User: The target is acylphosphatase from Pandoraea: MKSLSSSSPLETVAVRLRGKITGVGYRQAAVREGHLIGVRGWVQALPEGDILAVVQGTPDQVDKMLEWMRHGPPGARVTDFESEIEYTNRRFDRFEQL
The starting antibody Fv, numbered sequentially along each chain, is: VH: QVQLQESGPGLVKPSETLSLTCTVSGFPMENLNIHWVRQAPGKGLEWLGVITYEGVTAYNTPFTSRLTISVDTSKNQFSLKLSSVTAADTAVYYCARSYWSSFDHWGQGTLVTVSS VL: EIVLTQSPDFQSVTPKEKVTITCRASQSVSPNLHWYQQKPDQSPKLLIKHASTLASGIPSRFSGSGSGTDFTLTINSLEAEDAATYYCQQGYSDLTTFGQGTKLEIK

Advisor: All structures here, and all verdicts on whether a mutation strengthens, weakens or maintains binding, are computed rather than measured.

User: Is predicted binding lower or higher after heavy p.Val56Tyr?

Advisor: Much lower, so the start remains the baseline. Heavy Val56, in CDR-H2, rests against target Tyr87. Tyrosine may be too bulky here, but the variant yields no reliable model of the complex to check that against.

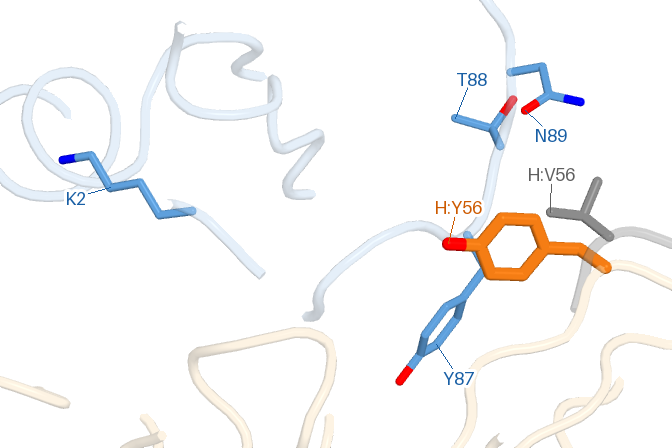
Heavy p.Val56Tyr near target Tyr87 and Thr88, with the old side chain gray, the new one orange and target residues blue. Dashes in these pictures mark polar contacts in a single prediction; the text counts only contacts that most of the models share.

User: Do light p.Gly91Ser and p.Asp94Arg together leave binding unchanged?

Advisor: No, predicted binding rises sharply, and this becomes the baseline. In CDR-L3, Ser91 grazes target Ile85, where glycine had no steady contact. Arg94 keeps aspartate's packing on target Ile85 and backbone hydrogen bond to Tyr87, and adds packing on Tyr87. Heavy Ser101 gains a bond to the target Ser83 backbone, while light Ser30 and Asn32 lose theirs to target Arg70 and Ser83, respectively. Removing a negative charge may suit this acidic surface, but neither mutation can be credited alone.

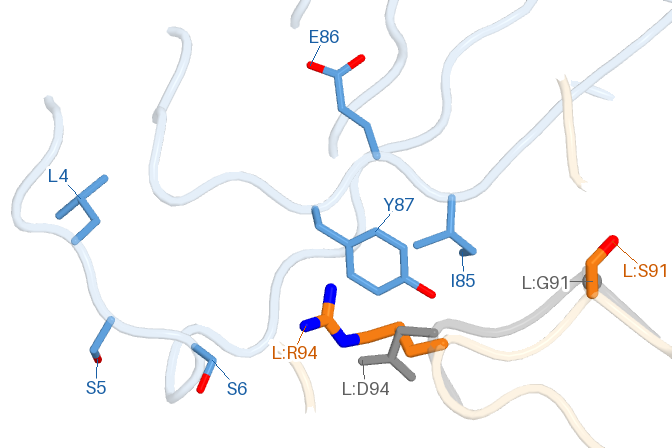
Light p.Gly91Ser and p.Asp94Arg near target Ile85, Glu86 and Tyr87.

User: Should a variant with heavy p.Val56Ile and light p.Arg94Ser bind worse than the baseline?

Advisor: No, it is predicted to bind about the same, and the baseline stays. Heavy Ile56 touches target Tyr87 and Thr88 as valine does. Light Ser94 loses the packing on target Ile85 and Tyr87 but keeps the backbone bond. The arginine side chain may therefore be dispensable, unless isoleucine offsets its loss.

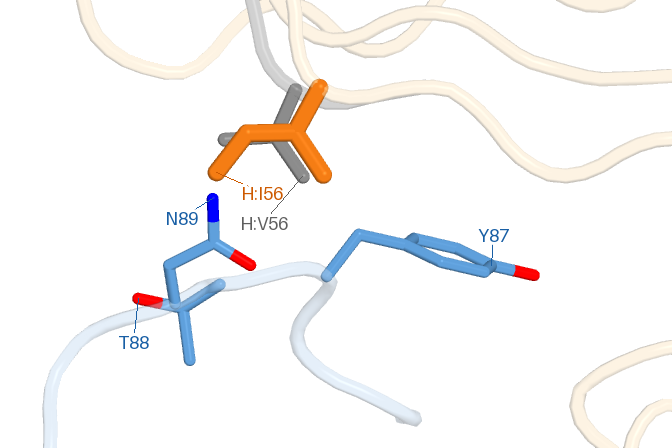
Heavy p.Val56Ile beside target Tyr87, Thr88 and Asn89.

User: Does the light p.Tyr92Lys variant show enhanced affinity?

Advisor: Yes, predicted affinity is enhanced, and the mutation is carried forward. In CDR-L3, tyrosine's hydrogen bond to target Asp63 becomes a salt bridge, and light Asn32 regains a bond to target Ser83. A positive charge seems the better partner for this helix carboxylate.

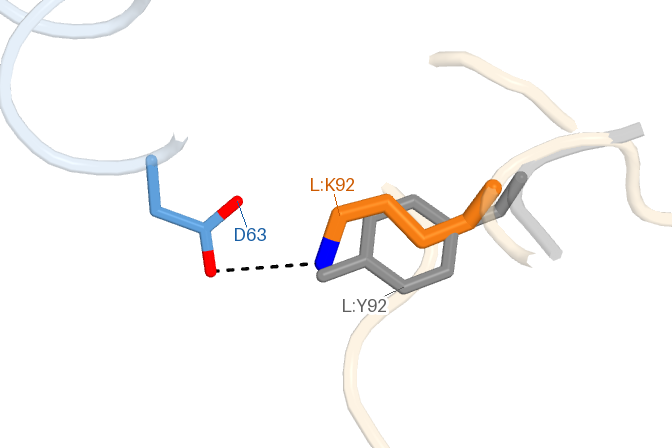
Light p.Tyr92Lys facing target Asp63.

User: Following heavy p.Trp100Tyr and p.Ser101Gln, how does the binder compare with the baseline?

Advisor: It is predicted to bind far worse, so neither is kept. In CDR-H3, Trp100 covers target Ala14, Val15, Arg16, Leu52 and Glu82 through Glu84, whereas tyrosine only brushes Glu84. Gln101 leans on target Glu84 but lacks serine's hydrogen bonds to Ser83 and Glu84. Heavy Tyr99 and light Asn32 and His50 also lose their contacts, which new packing at target Thr88 and Glu11 apparently cannot offset.

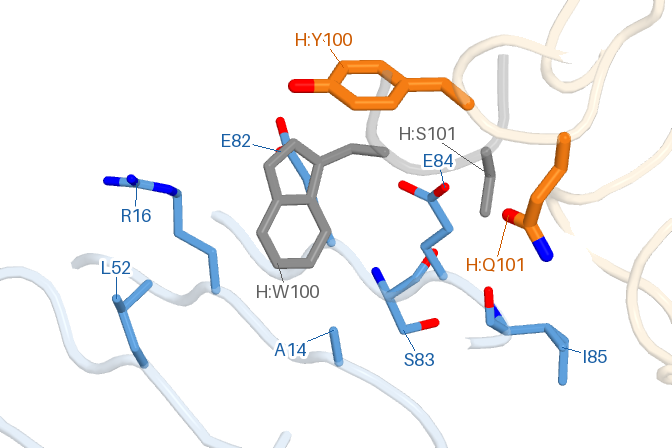
Heavy p.Trp100Tyr and p.Ser101Gln near target Arg16, Leu52, Ser83 and Glu84.

User: Is binding lower or higher after light p.Asn32His?

Advisor: Lower in the prediction, so asparagine stays in CDR-L1. Histidine keeps the hydrogen bond to target Ser83 and adds packing there, while heavy Val56 picks up target Leu4. These contacts do not explain the decline.

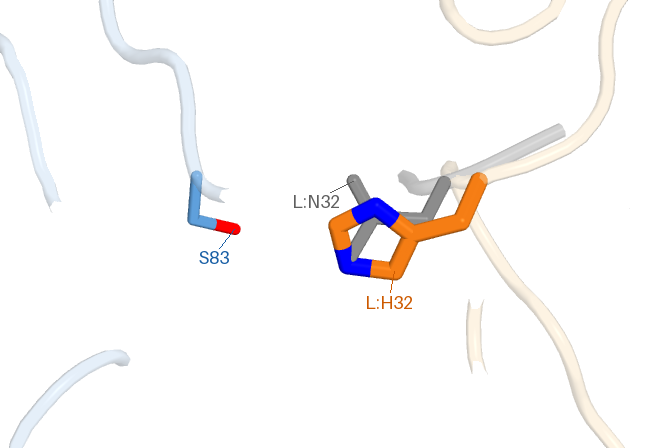
Light p.Asn32His beside target Ser83.

User: Do heavy p.Ala58Leu and p.Ser101His leave binding unchanged?

Advisor: No, predicted binding falls steeply, and both are dropped. In the baseline, Ala58 of CDR-H2 sits against target Tyr87, and heavy Ser101 bonds to target Ser83 and Glu84. The variant cannot be placed with confidence. Either larger side chain might crowd the interface.

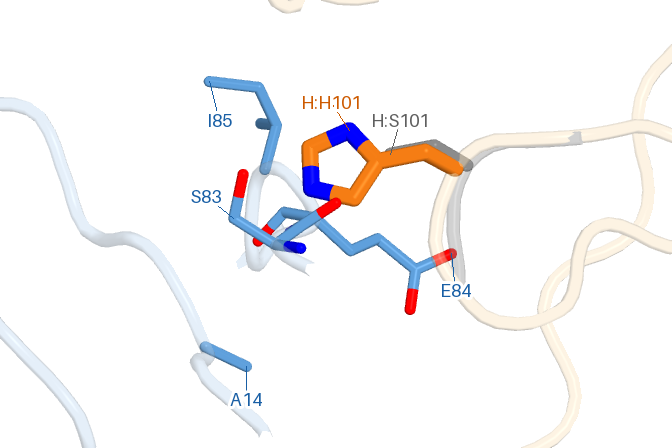
Heavy p.Ser101His, with the variant laid onto the baseline's pose, near target Ser83, Glu84 and Ile85.

User: Should the heavy p.Ser98Arg variant bind worse than the baseline?

Advisor: No, about the same is expected, and it is not adopted. This CDR-H3 serine scarcely reaches target Glu84. Arginine forms a salt bridge with it and hydrogen bonds to target Tyr87 and the Ile85 backbone, while heavy His35 also meets Tyr87. The cost of ordering and desolvating arginine may cancel those gains.

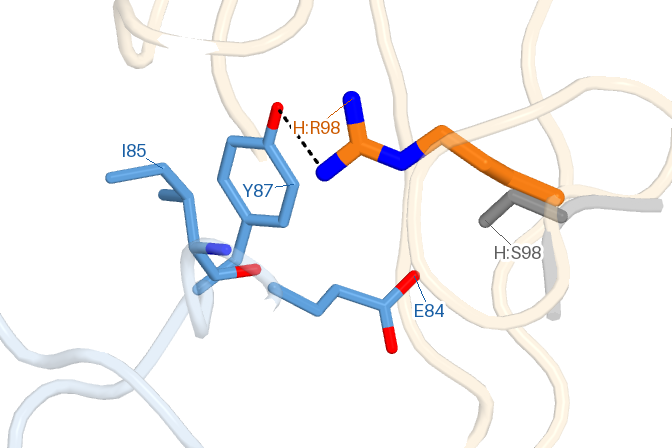
Heavy p.Ser98Arg with target Glu84, Ile85 and Tyr87.

User: Does heavy p.Trp100Phe enhance affinity?

Advisor: No, predicted affinity is greatly diminished, so tryptophan stays. Phenylalanine retains the backbone bond to target Glu84 and most of the packing, and heavy Asn33 gains a bond to Glu84. However, the smaller ring loses target Ala14 and Leu52, suggesting that this nonpolar patch needs the full reach of the indole.

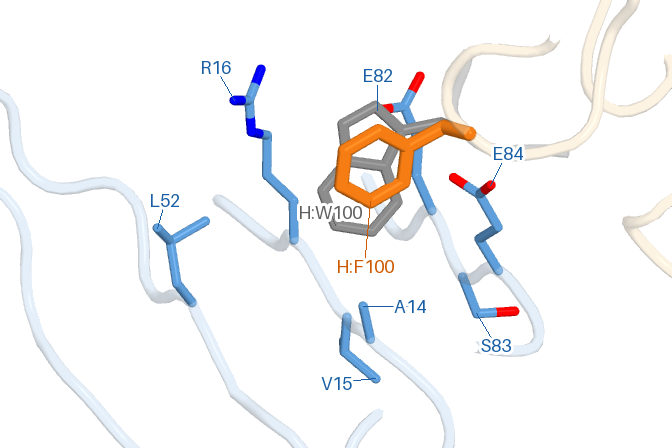
Heavy p.Trp100Phe among target Ala14, Arg16, Leu52 and Glu84.

User: Following light p.Ser93Ile, how does binding compare?

Advisor: It is modelled as worse, and the baseline stands. Both side chains make only glancing contact with target Ile85, but neighboring light Arg94 loses its backbone bond to target Tyr87. The branched isoleucine may shift CDR-L3.

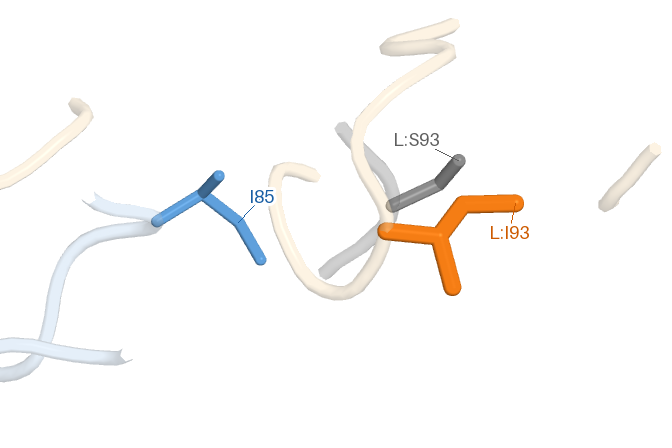
Light p.Ser93Ile next to target Ile85.

User: Is binding lower or higher after heavy p.Ser101Tyr?

Advisor: Far lower by prediction, so serine is retained. Serine bonds to target Ser83 and Glu84, whereas tyrosine gives no trustworthy bound structure. This single mutation suggests there is little room here, consistent with the paired variants carrying glutamine or histidine.

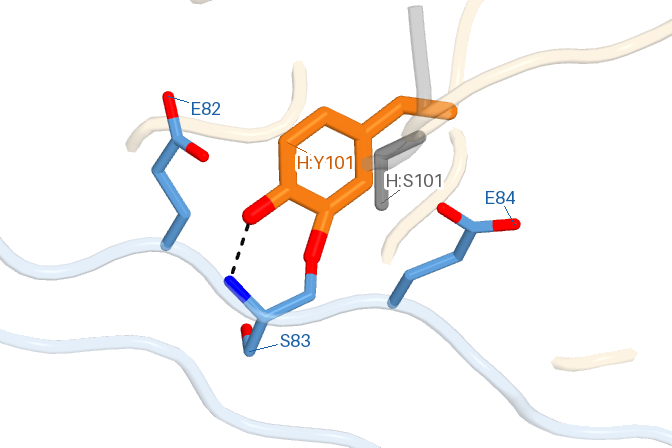
Heavy p.Ser101Tyr near target Glu82, Ser83 and Glu84.

User: Do heavy p.Tyr99Phe and p.Trp100Met leave binding unchanged?

Advisor: No, computed binding drops heavily, and neither is kept. Without the hydroxyl, heavy Phe99 loses the hydrogen bond to target Arg16 and just skims Glu84. Heavy Met100 keeps the backbone bond but packs against only target Glu82 and Glu84. Lost indole coverage is a plausible cause, though the two effects are not separated.

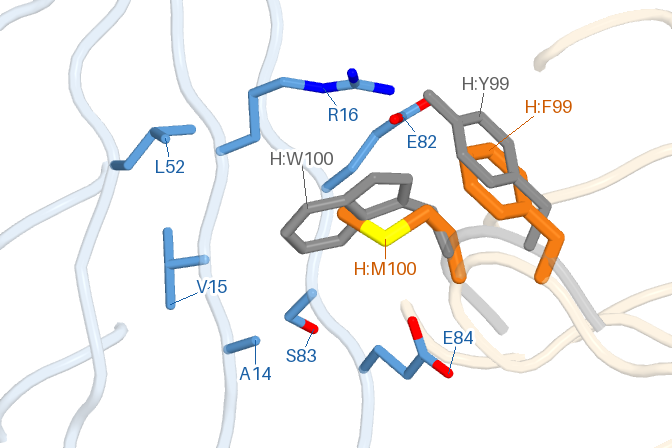
Heavy p.Tyr99Phe and p.Trp100Met with target Arg16, Leu52, Glu82 and Glu84.

User: Should the light p.Pro31Thr variant bind worse than the baseline?

Advisor: No, it is predicted to bind better and becomes the baseline. Proline in CDR-L1 hardly touches target Arg70, whereas threonine hydrogen-bonds to it, and so now does light Ser30. Threonine supplies a hydroxyl, and removing proline may also let the loop settle against the helix.

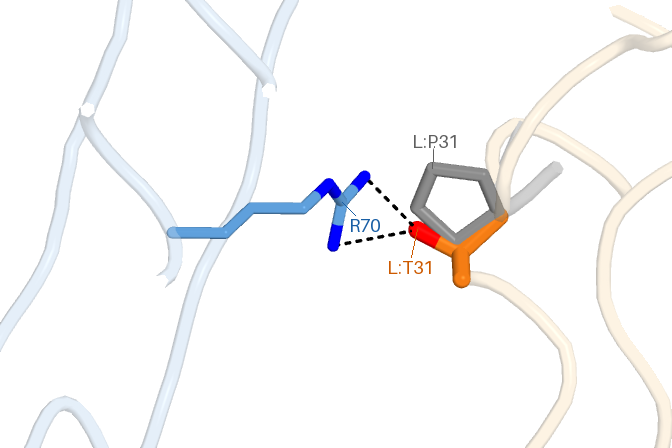
Light p.Pro31Thr facing target Arg70.

User: Does the light p.Ser91Met variant show enhanced affinity?

Advisor: No, predicted affinity is comparable, so serine remains. Methionine trades a faint contact with target Ile85 for packing on Tyr87, and light His50 gains a bond to the target Ser83 backbone. The position seems to tolerate a longer side chain without rewarding it.

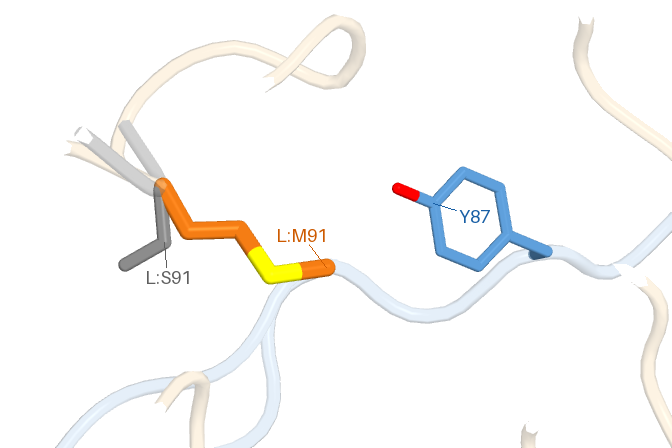
Light p.Ser91Met beside target Tyr87.

User: Following heavy p.Tyr99Phe and light p.Asn32Leu, how does the binder compare?

Advisor: It is expected to bind worse, and the baseline holds. Heavy Phe99 loses the hydrogen bond to target Arg16, and light Leu32 the one to target Ser83, leaving each only marginal contact. Losing these polar groups probably matters, but their shares are unknown.

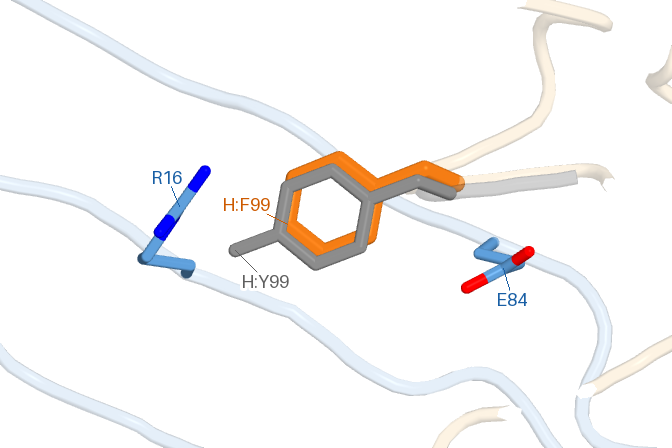
Heavy p.Tyr99Phe near target Arg16 and Glu84.

User: Is binding lower or higher after light p.Lys92Leu?

Advisor: Much lower in the prediction, so lysine stays. Leucine gives up the salt bridge to target Asp63 and merely grazes Ile85. Together with the tyrosine comparison, this suggests that Asp63 wants a polar partner, preferably a positive one.

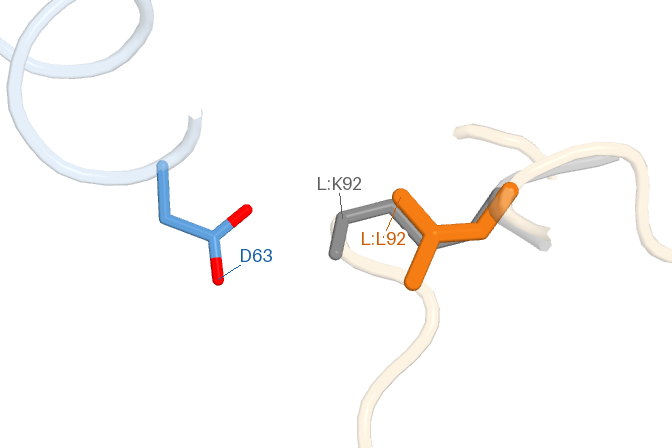
Light p.Lys92Leu near target Asp63.

User: Do light p.Asn32Ala and p.Arg94Lys leave binding unchanged?

Advisor: No, predicted binding goes down, and both are set aside. Light Ala32 loses the bond to target Ser83, while light Lys94 reproduces arginine's contacts with target Ile85 and Tyr87. That points toward the alanine, although this variant does not isolate it.

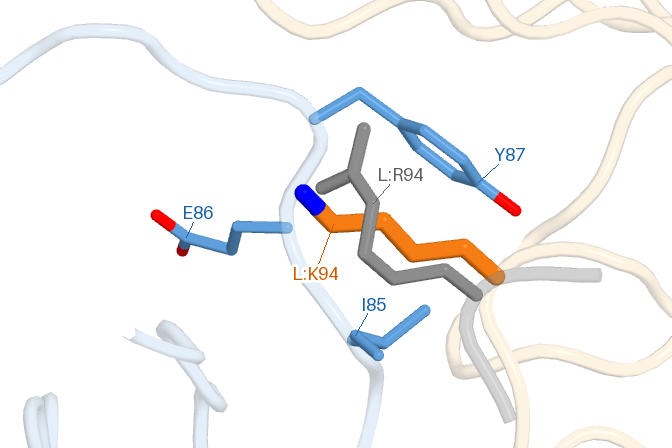
Light p.Arg94Lys alongside target Ile85, Glu86 and Tyr87.

User: Should the light p.His50Arg variant bind worse than the baseline?

Advisor: No, modelled binding is about the same, and histidine stays in CDR-L2. Arginine keeps the packing on target Glu82 and adds a salt bridge, but light Thr31 loses its bond to target Arg70. The gain and loss may balance.

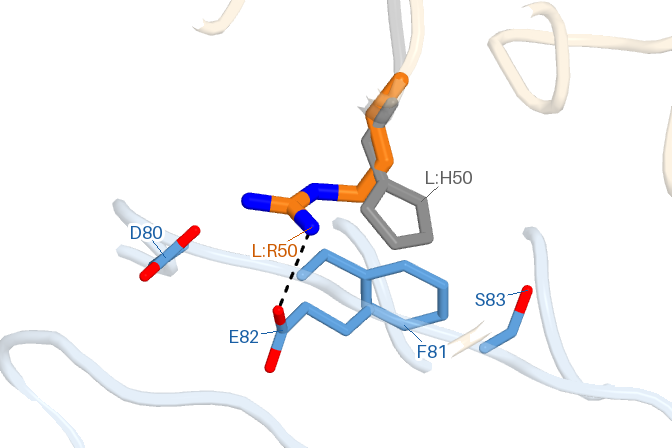
Light p.His50Arg near target Asp80, Glu82 and Ser83.

User: Which design is best overall, and what does this target want from a binder?

Advisor: The best carries light p.Pro31Thr, p.Gly91Ser, p.Tyr92Lys and p.Asp94Arg, with the heavy chain unchanged. It is predicted to bind far better than the start, with a confidently modelled interface.

Its sequence is: VH: QVQLQESGPGLVKPSETLSLTCTVSGFPMENLNIHWVRQAPGKGLEWLGVITYEGVTAYNTPFTSRLTISVDTSKNQFSLKLSSVTAADTAVYYCARSYWSSFDHWGQGTLVTVSS VL: EIVLTQSPDFQSVTPKEKVTITCRASQSVSTNLHWYQQKPDQSPKLLIKHASTLASGIPSRFSGSGSGTDFTLTINSLEAEDAATYYCQQSKSRLTTFGQGTKLEIK

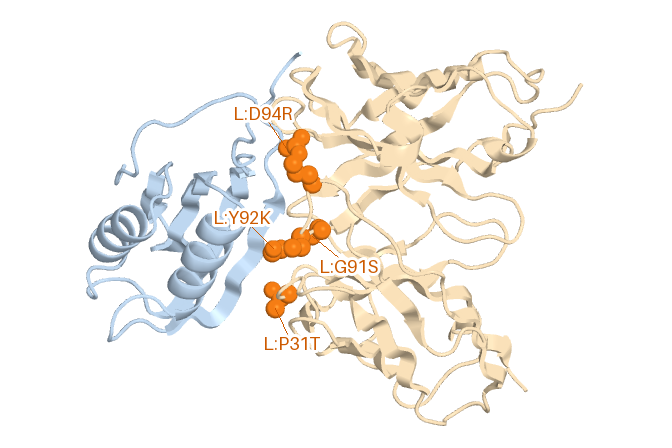
The whole final complex, with the target pale blue, the binder pale orange and side chains that differ from the start as orange spheres.

The predictions favor a binder centered on the target strand from Glu82 to Ile85. Heavy position 100 needs tryptophan's broad ring, which also reaches target Ala14 and Leu52, and heavy 101 does best with a small, hydrogen-bonding serine. Heavy Tyr99 bonds to target Arg16, though its value is tested only in pairs. Heavy Val50, Thr52, Val56 and Ala58 surround target Tyr87.

On the light chain, the predictions favor lysine at 92 for target Asp63, hydroxyl-bearing residues at 30 and 31 for Arg70, asparagine at 32 for Ser83, and an intact backbone bond from 94 to Tyr87.

They disfavor shrinking heavy Trp100, enlarging heavy Ser101, tyrosine at heavy 56, histidine at light 32, leucine at light 92 and isoleucine at light 93. Extra contacts alone are not enough: arginine at heavy 98 or light 50 adds a salt bridge with no predicted gain in binding.